# Minibinder mutations against the kinase BtrW

The target is serine/threonine-protein kinase BtrW from Planctomycetota, possibly a single domain of it.

Target sequence: MMWSEQAPISLRIFSLPAQLPVVRAAVEKTCELLGFDDQTTGQVVLSVDEALTNIIKHAYKSACDRPIEIELSVLETEALPALRISLRDYGCWVDPSLIRSRDLHDIRPGGLGVHIMKNCMDSVDYRQADGGGTLLTMTKNLPVQAREA

Starting binder: MEEIRKVFKEVDASEILEYLEEKPRVTKYFSPKQFAEFLFNIYVSFLLDLYEDDPEEGIKKIEAFIEAIEKYKIDFGEPLVELKRILREYKR

The two are predicted to dock like this:
Amino acid sequence: MMWSEQAPISLRIFSLPAQLPVVRAAVEKTCELLGFDDQTTGQVVLSVDEALTNIIKHAYKSACDRPIEIELSVLETEALPALRISLRDYGCWVDPSLIRSRDLHDIRPGGLGVHIMKNCMDSVDYRQADGGGTLLTMTKNLPVQAREA
Amino acid sequence: MEEIRKVFKEVDASEILEYLEEKPRVTKYFSPKQFAEFLFNIYVSFLLDLYEDDPEEGIKKIEAFIEAIEKYKIDFGEPLVELKRILREYKR
């Protein structure tokens, strides 16, 4: 069980597709330890996979030598406890508000991925990072049973 | 799953179909019914955004989606409730 915001798990990888399964395994195991069922685990893993794919394909233009920083933590503050997953890249910022145009017929991997993440996670937040790139933060509320353990 | 593919093919949602072929590992977490519901929820979310941005095109695609679901006798009433409400209100 992931335990607190003060003890996050941090991963730093390169934008190599061969490294993505390691991140997926870490997320999958974290979900299992937090008591998520298979469907919820699948939603979380899928959302992380879409986010990583978006970074590699769109932020980094398929370059394989750029950094990706991932953080897994549990939010235990005043609201419902949640798994928080953040991903930081150093590529091009994409403002989500610019996706609303007549480009909706053109569901690109990044566009479909955003719809997937918003359907799967309880929150999805993109912020422009000061040093360049994007900080994506997603949360998924913990199962009620796990909160009482 | 075959009915789901027919619906998405009929409404020309080719990117969702390509996604299904590229991401087979995702299915290990879902029953076939859960996966079908997941995909319909994704597409419904897309249709609601489209309707908000371009009501005429949104209605056109909402009608096509509802017709395809009924043609293939898929019972996903809950994801469809908002779409059907929009369609009724738009026509009046």
């Amino acid at each position: 069980m992931m335990w607190s915001e003060q003890a996050p798990i941090s991963l730093r990888i390169f934008s190599l597709p061969a490294q993505l399964p390691v991140v997926r395994a870490a997320v999958e195991k974290t979900c299992e330890l937090l008591g998520f069922d298979d469907q919820t685990t699948g939603q979380v893993v899928l959302s992380v996979d879409e986010a990583l794919t978006n970074i590699i394909k769109h932020a980094y233009k398929s370059a394989c030598d750029r950094p990706i920083e991932i953080e897994l933590s549990v939010l235990e503050t005043e609201a419902l406890p949640a798994l928080r997953i953040s991903l930081r890249d150093y590529g091009c910022w994409v403002d989500p508000s610019l996706i609303r145009s007549r480009d909706l017929h053109d569901i690109r991997p990044g566009g479909l991925g955003v719809h997937i993440m918003k359907n799967c996670m309880d929150s999805v937040d993109y912020r422009q990072a000061d040093g360049g790139g994007t900080l994506l933060t997603m949360t998924k509320n913990l199962p009620v049973q796990a909160r009482e353990a | 799953m075959e009915e789901i593919r027919k619906v998405f093919k009929e409404v020309d949602a080719s990117e969702i179909l390509e996604y299904l072929e590229e991401k087979p590992r995702v299915t290990k977490y879902f029953s076939p019914k859960q996966f079908a519901e997941f995909l319909f929820n994704i597409y419904v979310s897309f249709l609601l955004d489209l309707y908000e941005d371009d009501p005429e095109e949104g209605i056109k695609k909402i009608e096509a989606f509802i017709e395809a679901i009924e043609k293939y006798k898929i019972d996903f009433g809950e994801p469809l409730v908002e779409l059907k409400r929009i369609l009724r209100e738009y026509k009046r």

All structures and binding effects here are computed predictions, with no experimental measurements behind them.

## 1. R25H

What does R25H, in a binder loop, do to the starting design?

It is expected to enhance affinity. Binder Arg25 sits near the target's Arg24, another positive charge, whereas histidine nestles against target Arg24, Val45 and Asp49. A smaller, mostly uncharged ring probably relieves the repulsion. This candidate becomes the parent.

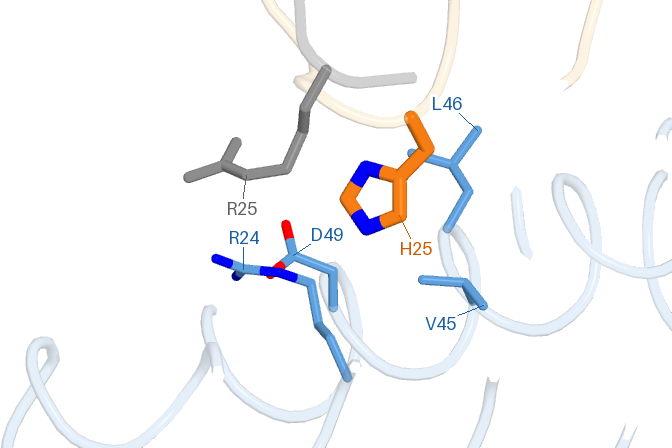
R25H beside target Arg24, Val45, Leu46 and Asp49, with the old side chain gray, the new one orange and target residues blue. These views use one predicted model apiece and draw its polar contacts as dashes; the text counts only contacts that most of the models share.

## 2. I16F + Q34L

How does I16F + Q34L, in binder helices 2 and 3, compare with the parent?

The pair is predicted to be deleterious and is dropped. Binder Ile16 touches target Ile107 and Leu112, but phenylalanine keeps only Leu112. Leucine at binder position 34 still meets target Gln39, yet cannot form glutamine's hydrogen bond to it. Either loss could be responsible.

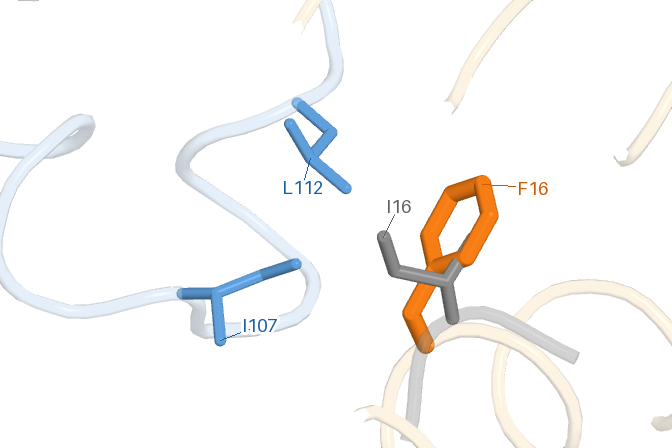
I16F with target Ile107 and Leu112.

## 3. K61R + Y90L

What follows from K61R + Y90L, in binder helices 4 and 5?

Together they are expected to enhance affinity, and both are carried forward. Neither position touches the target consistently, before or after. Elsewhere, binder Asp49 gains a hydrogen bond to target His115 and binder His25 loses touch with target Asp49, but the contacts give no clear explanation.

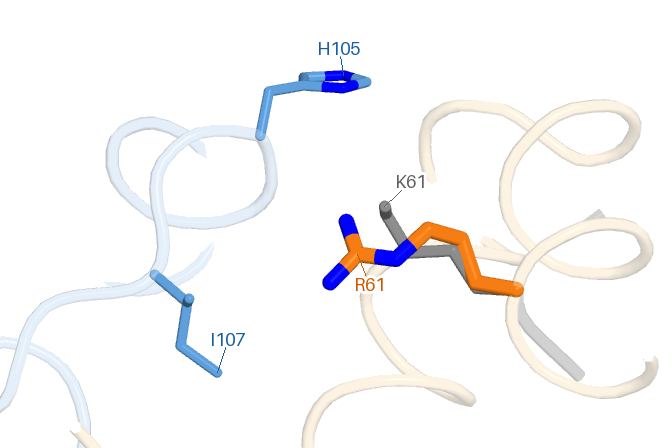
K61R with target His105 and Ile107.

## 4. I16V + I42V

What happens when I16V + I42V shortens side chains in binder helices 2 and 3?

The change is predicted to be neutral, so the parent stays. Binder Val16 retains target Ile107 and Leu112. Binder Val42 keeps target Ile116 and Asn119 while giving up Leu112 and His115, suggesting that isoleucine's full reach is dispensable.

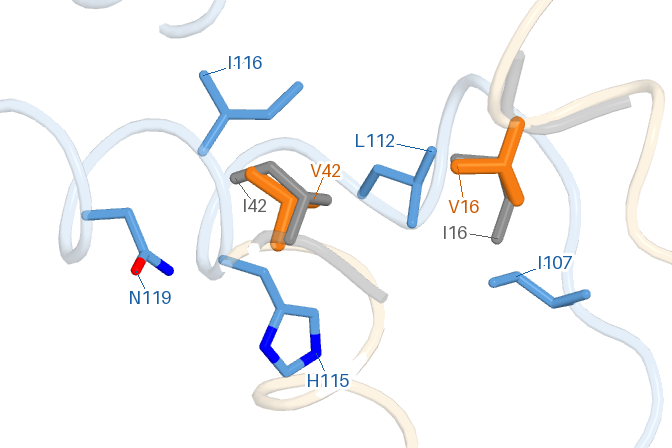
I42V and I16V with target Ile107, Leu112, His115, Ile116 and Asn119.

## 5. I16V

How does I16V fare alone?

It too is predicted to be neutral and is not kept. Though a methyl group shorter, the binder's valine reaches the same target residues, Ile107 and Leu112. Either branched hydrophobic side chain seems adequate.

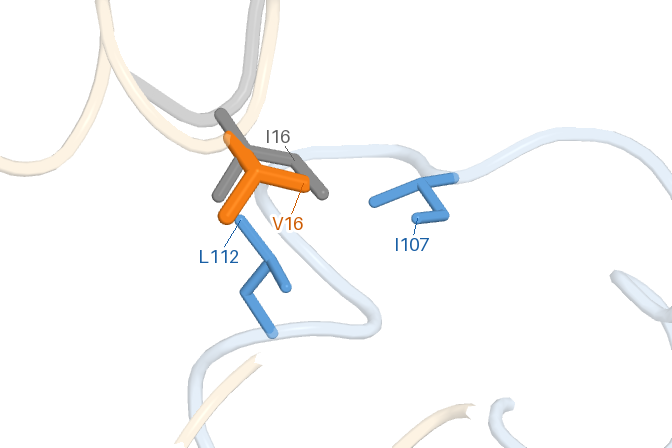
I16V with target Ile107 and Leu112.

## 6. S45Y

What is the effect of S45Y in binder helix 3?

It is expected to reduce affinity sharply and is rejected. Binder Ser45 hydrogen-bonds to target His115, while tyrosine only rests against it. Binder helix 2 also loses contacts with target Ile107, Pro109 and Ile116, so the bulky ring may disturb the fit well beyond its own site.

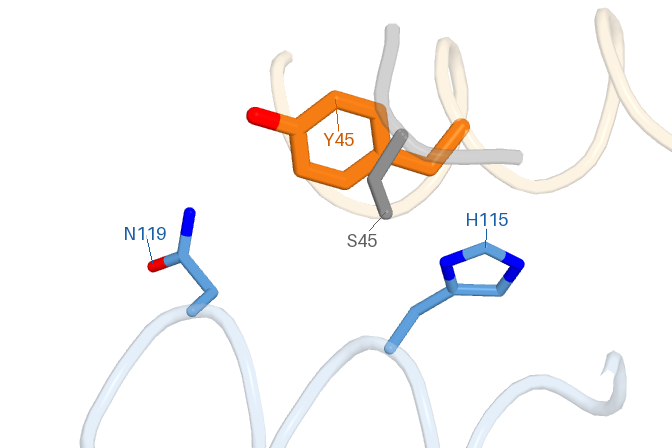
S45Y with target His115 and Asn119.

## 7. I16T + D49A

How does the binder respond to I16T + D49A, in helices 2 and 3?

This candidate is predicted to be deleterious, leaving the parent in place. Threonine, shaped like valine but polar, holds target Leu112 and loses Ile107. Binder Asp49 makes a salt bridge to target Arg100 and a hydrogen bond to His115; alanine makes neither and only grazes His115. The two effects cannot be separated.

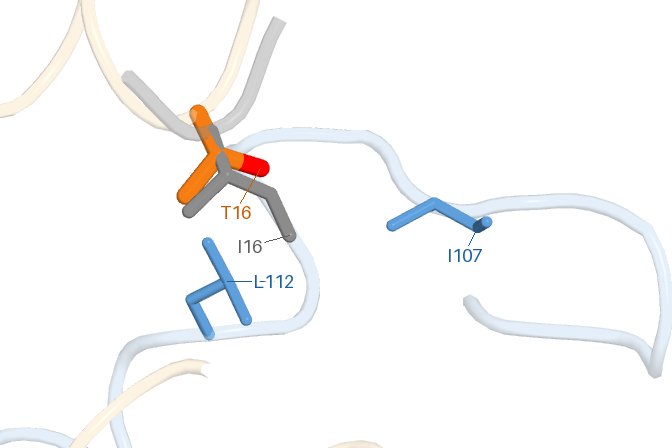
I16T with target Ile107 and Leu112.

## 8. I42L + F46Y

What does I42L + F46Y do in binder helix 3?

The combination is predicted to be neutral and is not adopted. Binder Leu42 keeps target Leu112, His115 and Ile116, losing Asn119. Binder Tyr46 stays on target Leu104 and trades Ile107 for His115. Both replacements resemble the originals, which may explain the tolerance.

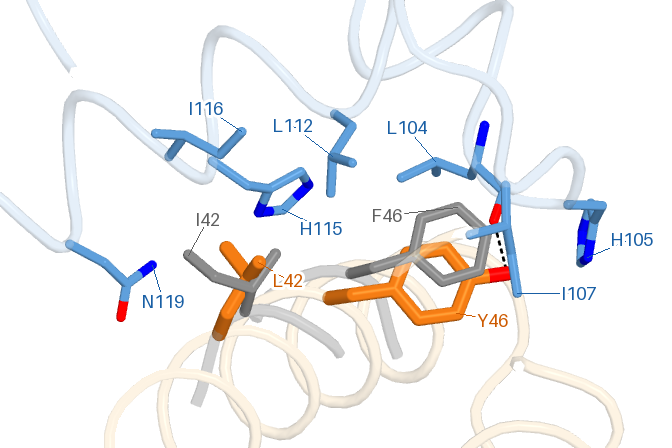
F46Y and I42L with target Leu104, Ile107, Leu112, His115 and Ile116.

## 9. I42F + F46Y

And what of I42F + F46Y, at the same positions?

It is expected to reduce affinity greatly and is discarded. Binder Phe42 touches target Leu112 and His115 but loses Ile116 and Asn119. Binder Tyr46 retains only target Ile107, and binder Ser45 loses its hydrogen bond to target His115. Only position 42 differs from the previous candidate, which points to phenylalanine being too bulky there, at least alongside Tyr46.

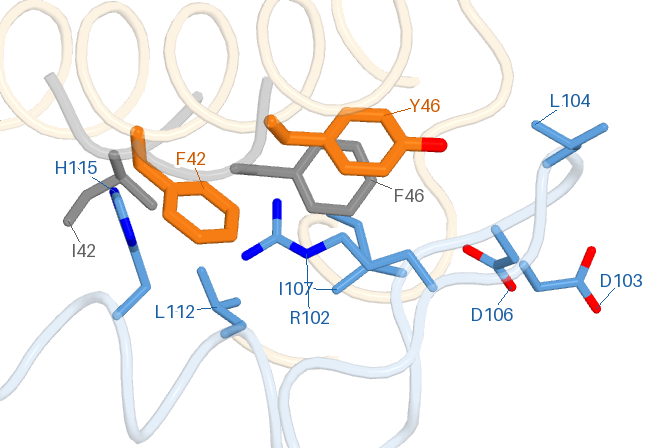
F46Y and I42F with target Leu104, Ile107, Leu112 and His115.

## 10. Q34E + S45D

What comes of adding acidic groups to binder helix 3 with Q34E + S45D?

The pair is predicted to be deleterious and is not retained. Binder Glu34 still touches target Gln39 but loses the hydrogen bond. Binder Asp45 preserves serine's hydrogen bond to target His115. The lost bond or the cost of partly burying new charges could be the cause.

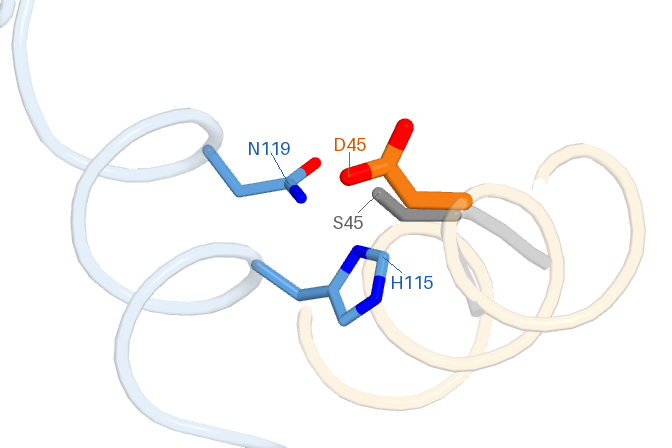
S45D with target His115 and Asn119.

## 11. I16V + F38L + F46W + D53E

How does I16V + F38L + F46W + D53E, across binder helices 2 and 3, perform?

The set is predicted to be beneficial and becomes the parent. Binder Trp46 keeps target Ile107 and exchanges Leu104 for His115. Binder Glu53, longer than aspartate, stays on target Leu104 and adds a salt bridge to Arg100. Binder Val16 keeps its partners, while Leu38 only skims target Leu46 and Cys120, where phenylalanine sat snugly. The broader ring and new salt bridge are plausible contributors, but neither is tested alone.

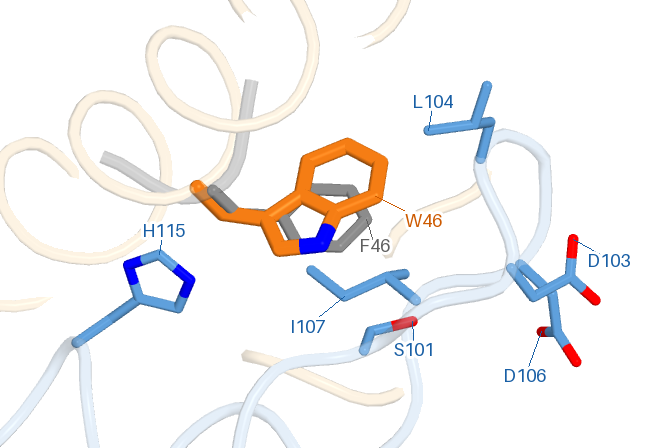
F46W with target Leu104, Ile107 and His115.

## 12. L20D + L38I

What is the result of L20D + L38I, in binder helices 2 and 3?

A large drop in affinity is expected, so the parent stands. Binder Leu20 lies against target Leu46 and Ile116, whereas aspartate finds no lasting partner. Binder Lys23 also loses its salt bridge to target Glu50. Position 38 stays marginal, now brushing target Asn119. A charge facing a hydrophobic patch is the likelier cause, though it is not isolated.

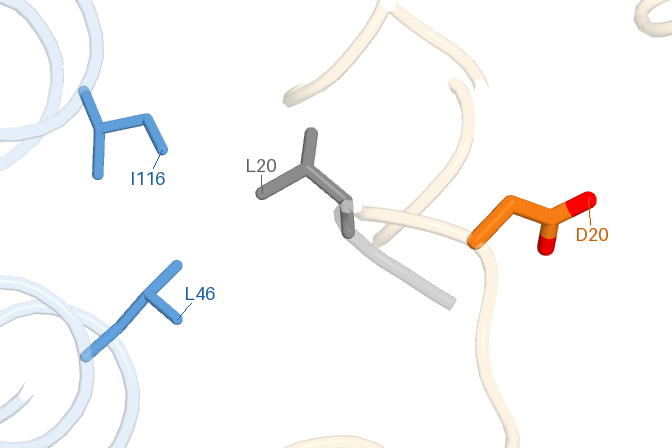
L20D with target Leu46 and Ile116.

## 13. F30L

What does F30L do in the loop before binder helix 3?

It is expected to reduce affinity and is set aside. Binder Phe30 covers target Gln39, Gly42 and Gln43, but leucine reaches only Gly42. The binder shifts on the target, and its Lys28 loses a salt bridge to target Glu28. A flat ring probably suits the shallow surface around the glycine and steadies the loop.

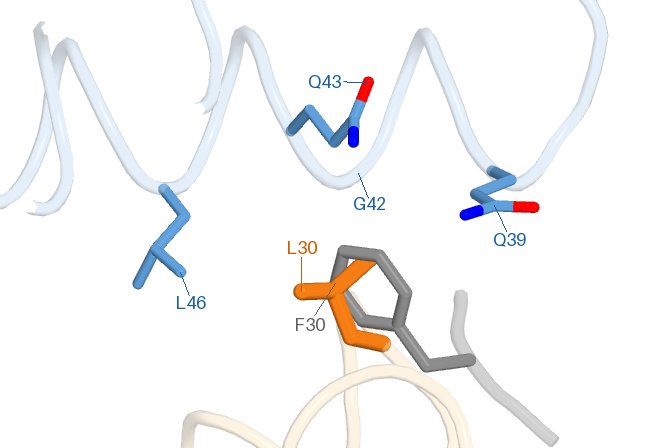
F30L with target Gln39, Gly42, Gln43 and Leu46.

## 14. K23R + H25P + W46Y + R61K

How does K23R + H25P + W46Y + R61K, spanning a binder loop and helices 3 and 4, compare?

It is predicted to be neutral, and the parent is unchanged. Binder Arg23 keeps target Leu46 but lacks lysine's salt bridges to target Asp49 and Glu50. Binder Pro25 holds target Val45 and Leu46, losing Asp49, and binder Tyr46 matches tryptophan's contacts. Binder Lys61 drops the hydrogen bond that Arg61 makes, in this parent, to the backbone of target His105. The preserved packing may be enough, or opposing effects may cancel.

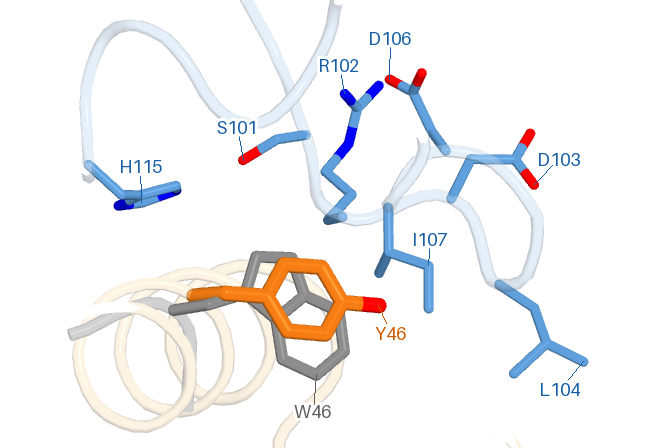
W46Y with target Leu104, Ile107 and His115.

## 15. K23I + H25E + Y29A + S45Q

What happens with K23I + H25E + Y29A + S45Q, in the same binder loop and helix 3?

This candidate is predicted to be strongly deleterious and goes no further. Binder Ile23 cannot form lysine's salt bridges, and binder Glu25 brings a negative charge near target Asp49. Binder Ala29 gives up tyrosine's hydrogen bond to target Glu28 and most of its packing. Binder Gln45 loses serine's hydrogen bond to target His115. No single mutation can be blamed.

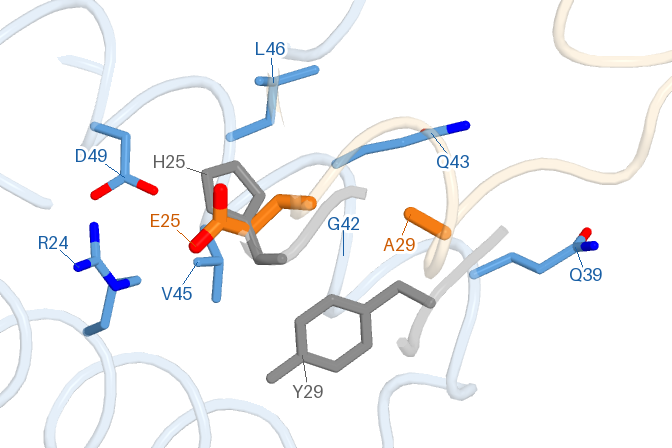
Y29A and H25E with target Arg24, Gln39, Gly42 and Asp49.

## 16. I42V

How does I42V fare alone in binder helix 3?

The mutation is predicted to be neutral and is not kept. In this parent, binder Ile42 rests only on target Ile116, and valine does likewise. Binder Glu53 loses its salt bridge to target Arg100 without evident cost, suggesting that this bridge is not essential.

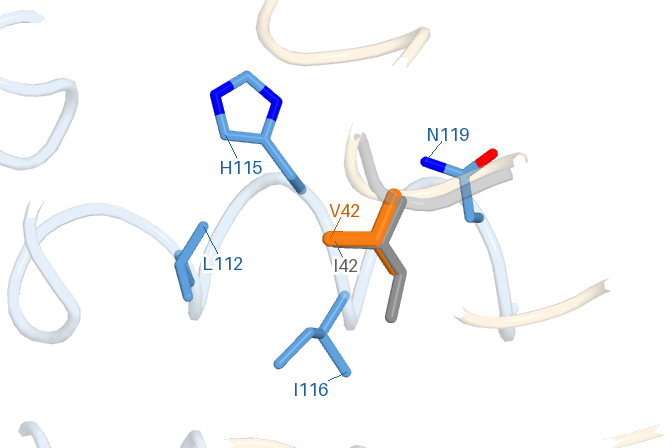
I42V with target Leu112, His115, Ile116 and Asn119.

## What the predictions favor

The best design is candidate 11, carrying I16V + R25H + F38L + F46W + D53E + K61R + Y90L. Its interface is modelled with confidence, and it is expected to bind far better than the starting design.

Final binder: MEEIRKVFKEVDASEVLEYLEEKPHVTKYFSPKQFAELLFNIYVSWLLDLYEEDPEEGIKRIEAFIEAIEKYKIDFGEPLVELKRILRELKR

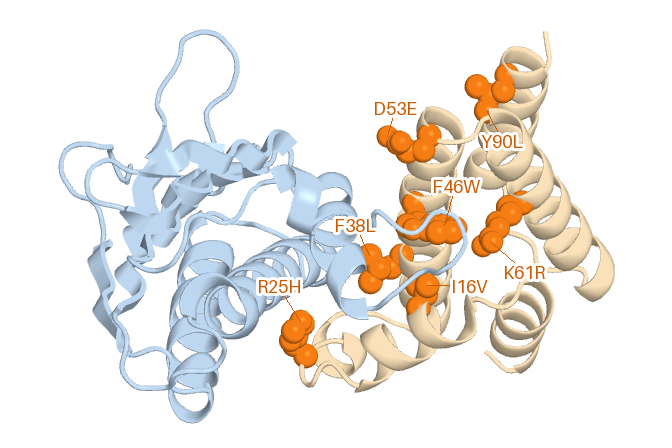
The final complex, with the target pale blue, the binder pale orange and side chains that differ from the start as orange spheres.

The predictions favor aliphatic side chains against the target's Leu46, Ile107, Leu112 and Ile116: isoleucine or valine at binder position 16, leucine at 20, and isoleucine, valine or leucine at 42. Aromatic rings suit binder position 30, over target Gly42, and position 46, near target Ile107 and His115. Binder Tyr19 and Tyr29 combine packing with hydrogen bonds to target Glu50 and Glu28, respectively, though neither is tested alone.

Among polar positions, the models favor a small serine at binder position 45 for target His115, and histidine over arginine at 25. The best design also pairs binder Gln34 with target Gln39, binder Lys23 with target Asp49 and Glu50, and binder Asp49 and Glu53 with target Arg100, although some of these salt bridges appear expendable.

The clearest things to avoid in the binder are bulky rings at 42 or 45, leucine in place of the ring at 30, and arginine at 25. Evidence from combined mutations also argues, less firmly, against acidic residues at 20 or 25, phenylalanine or threonine at 16, and removing the hydrogen bonds made by Tyr29, Gln34 and Asp49.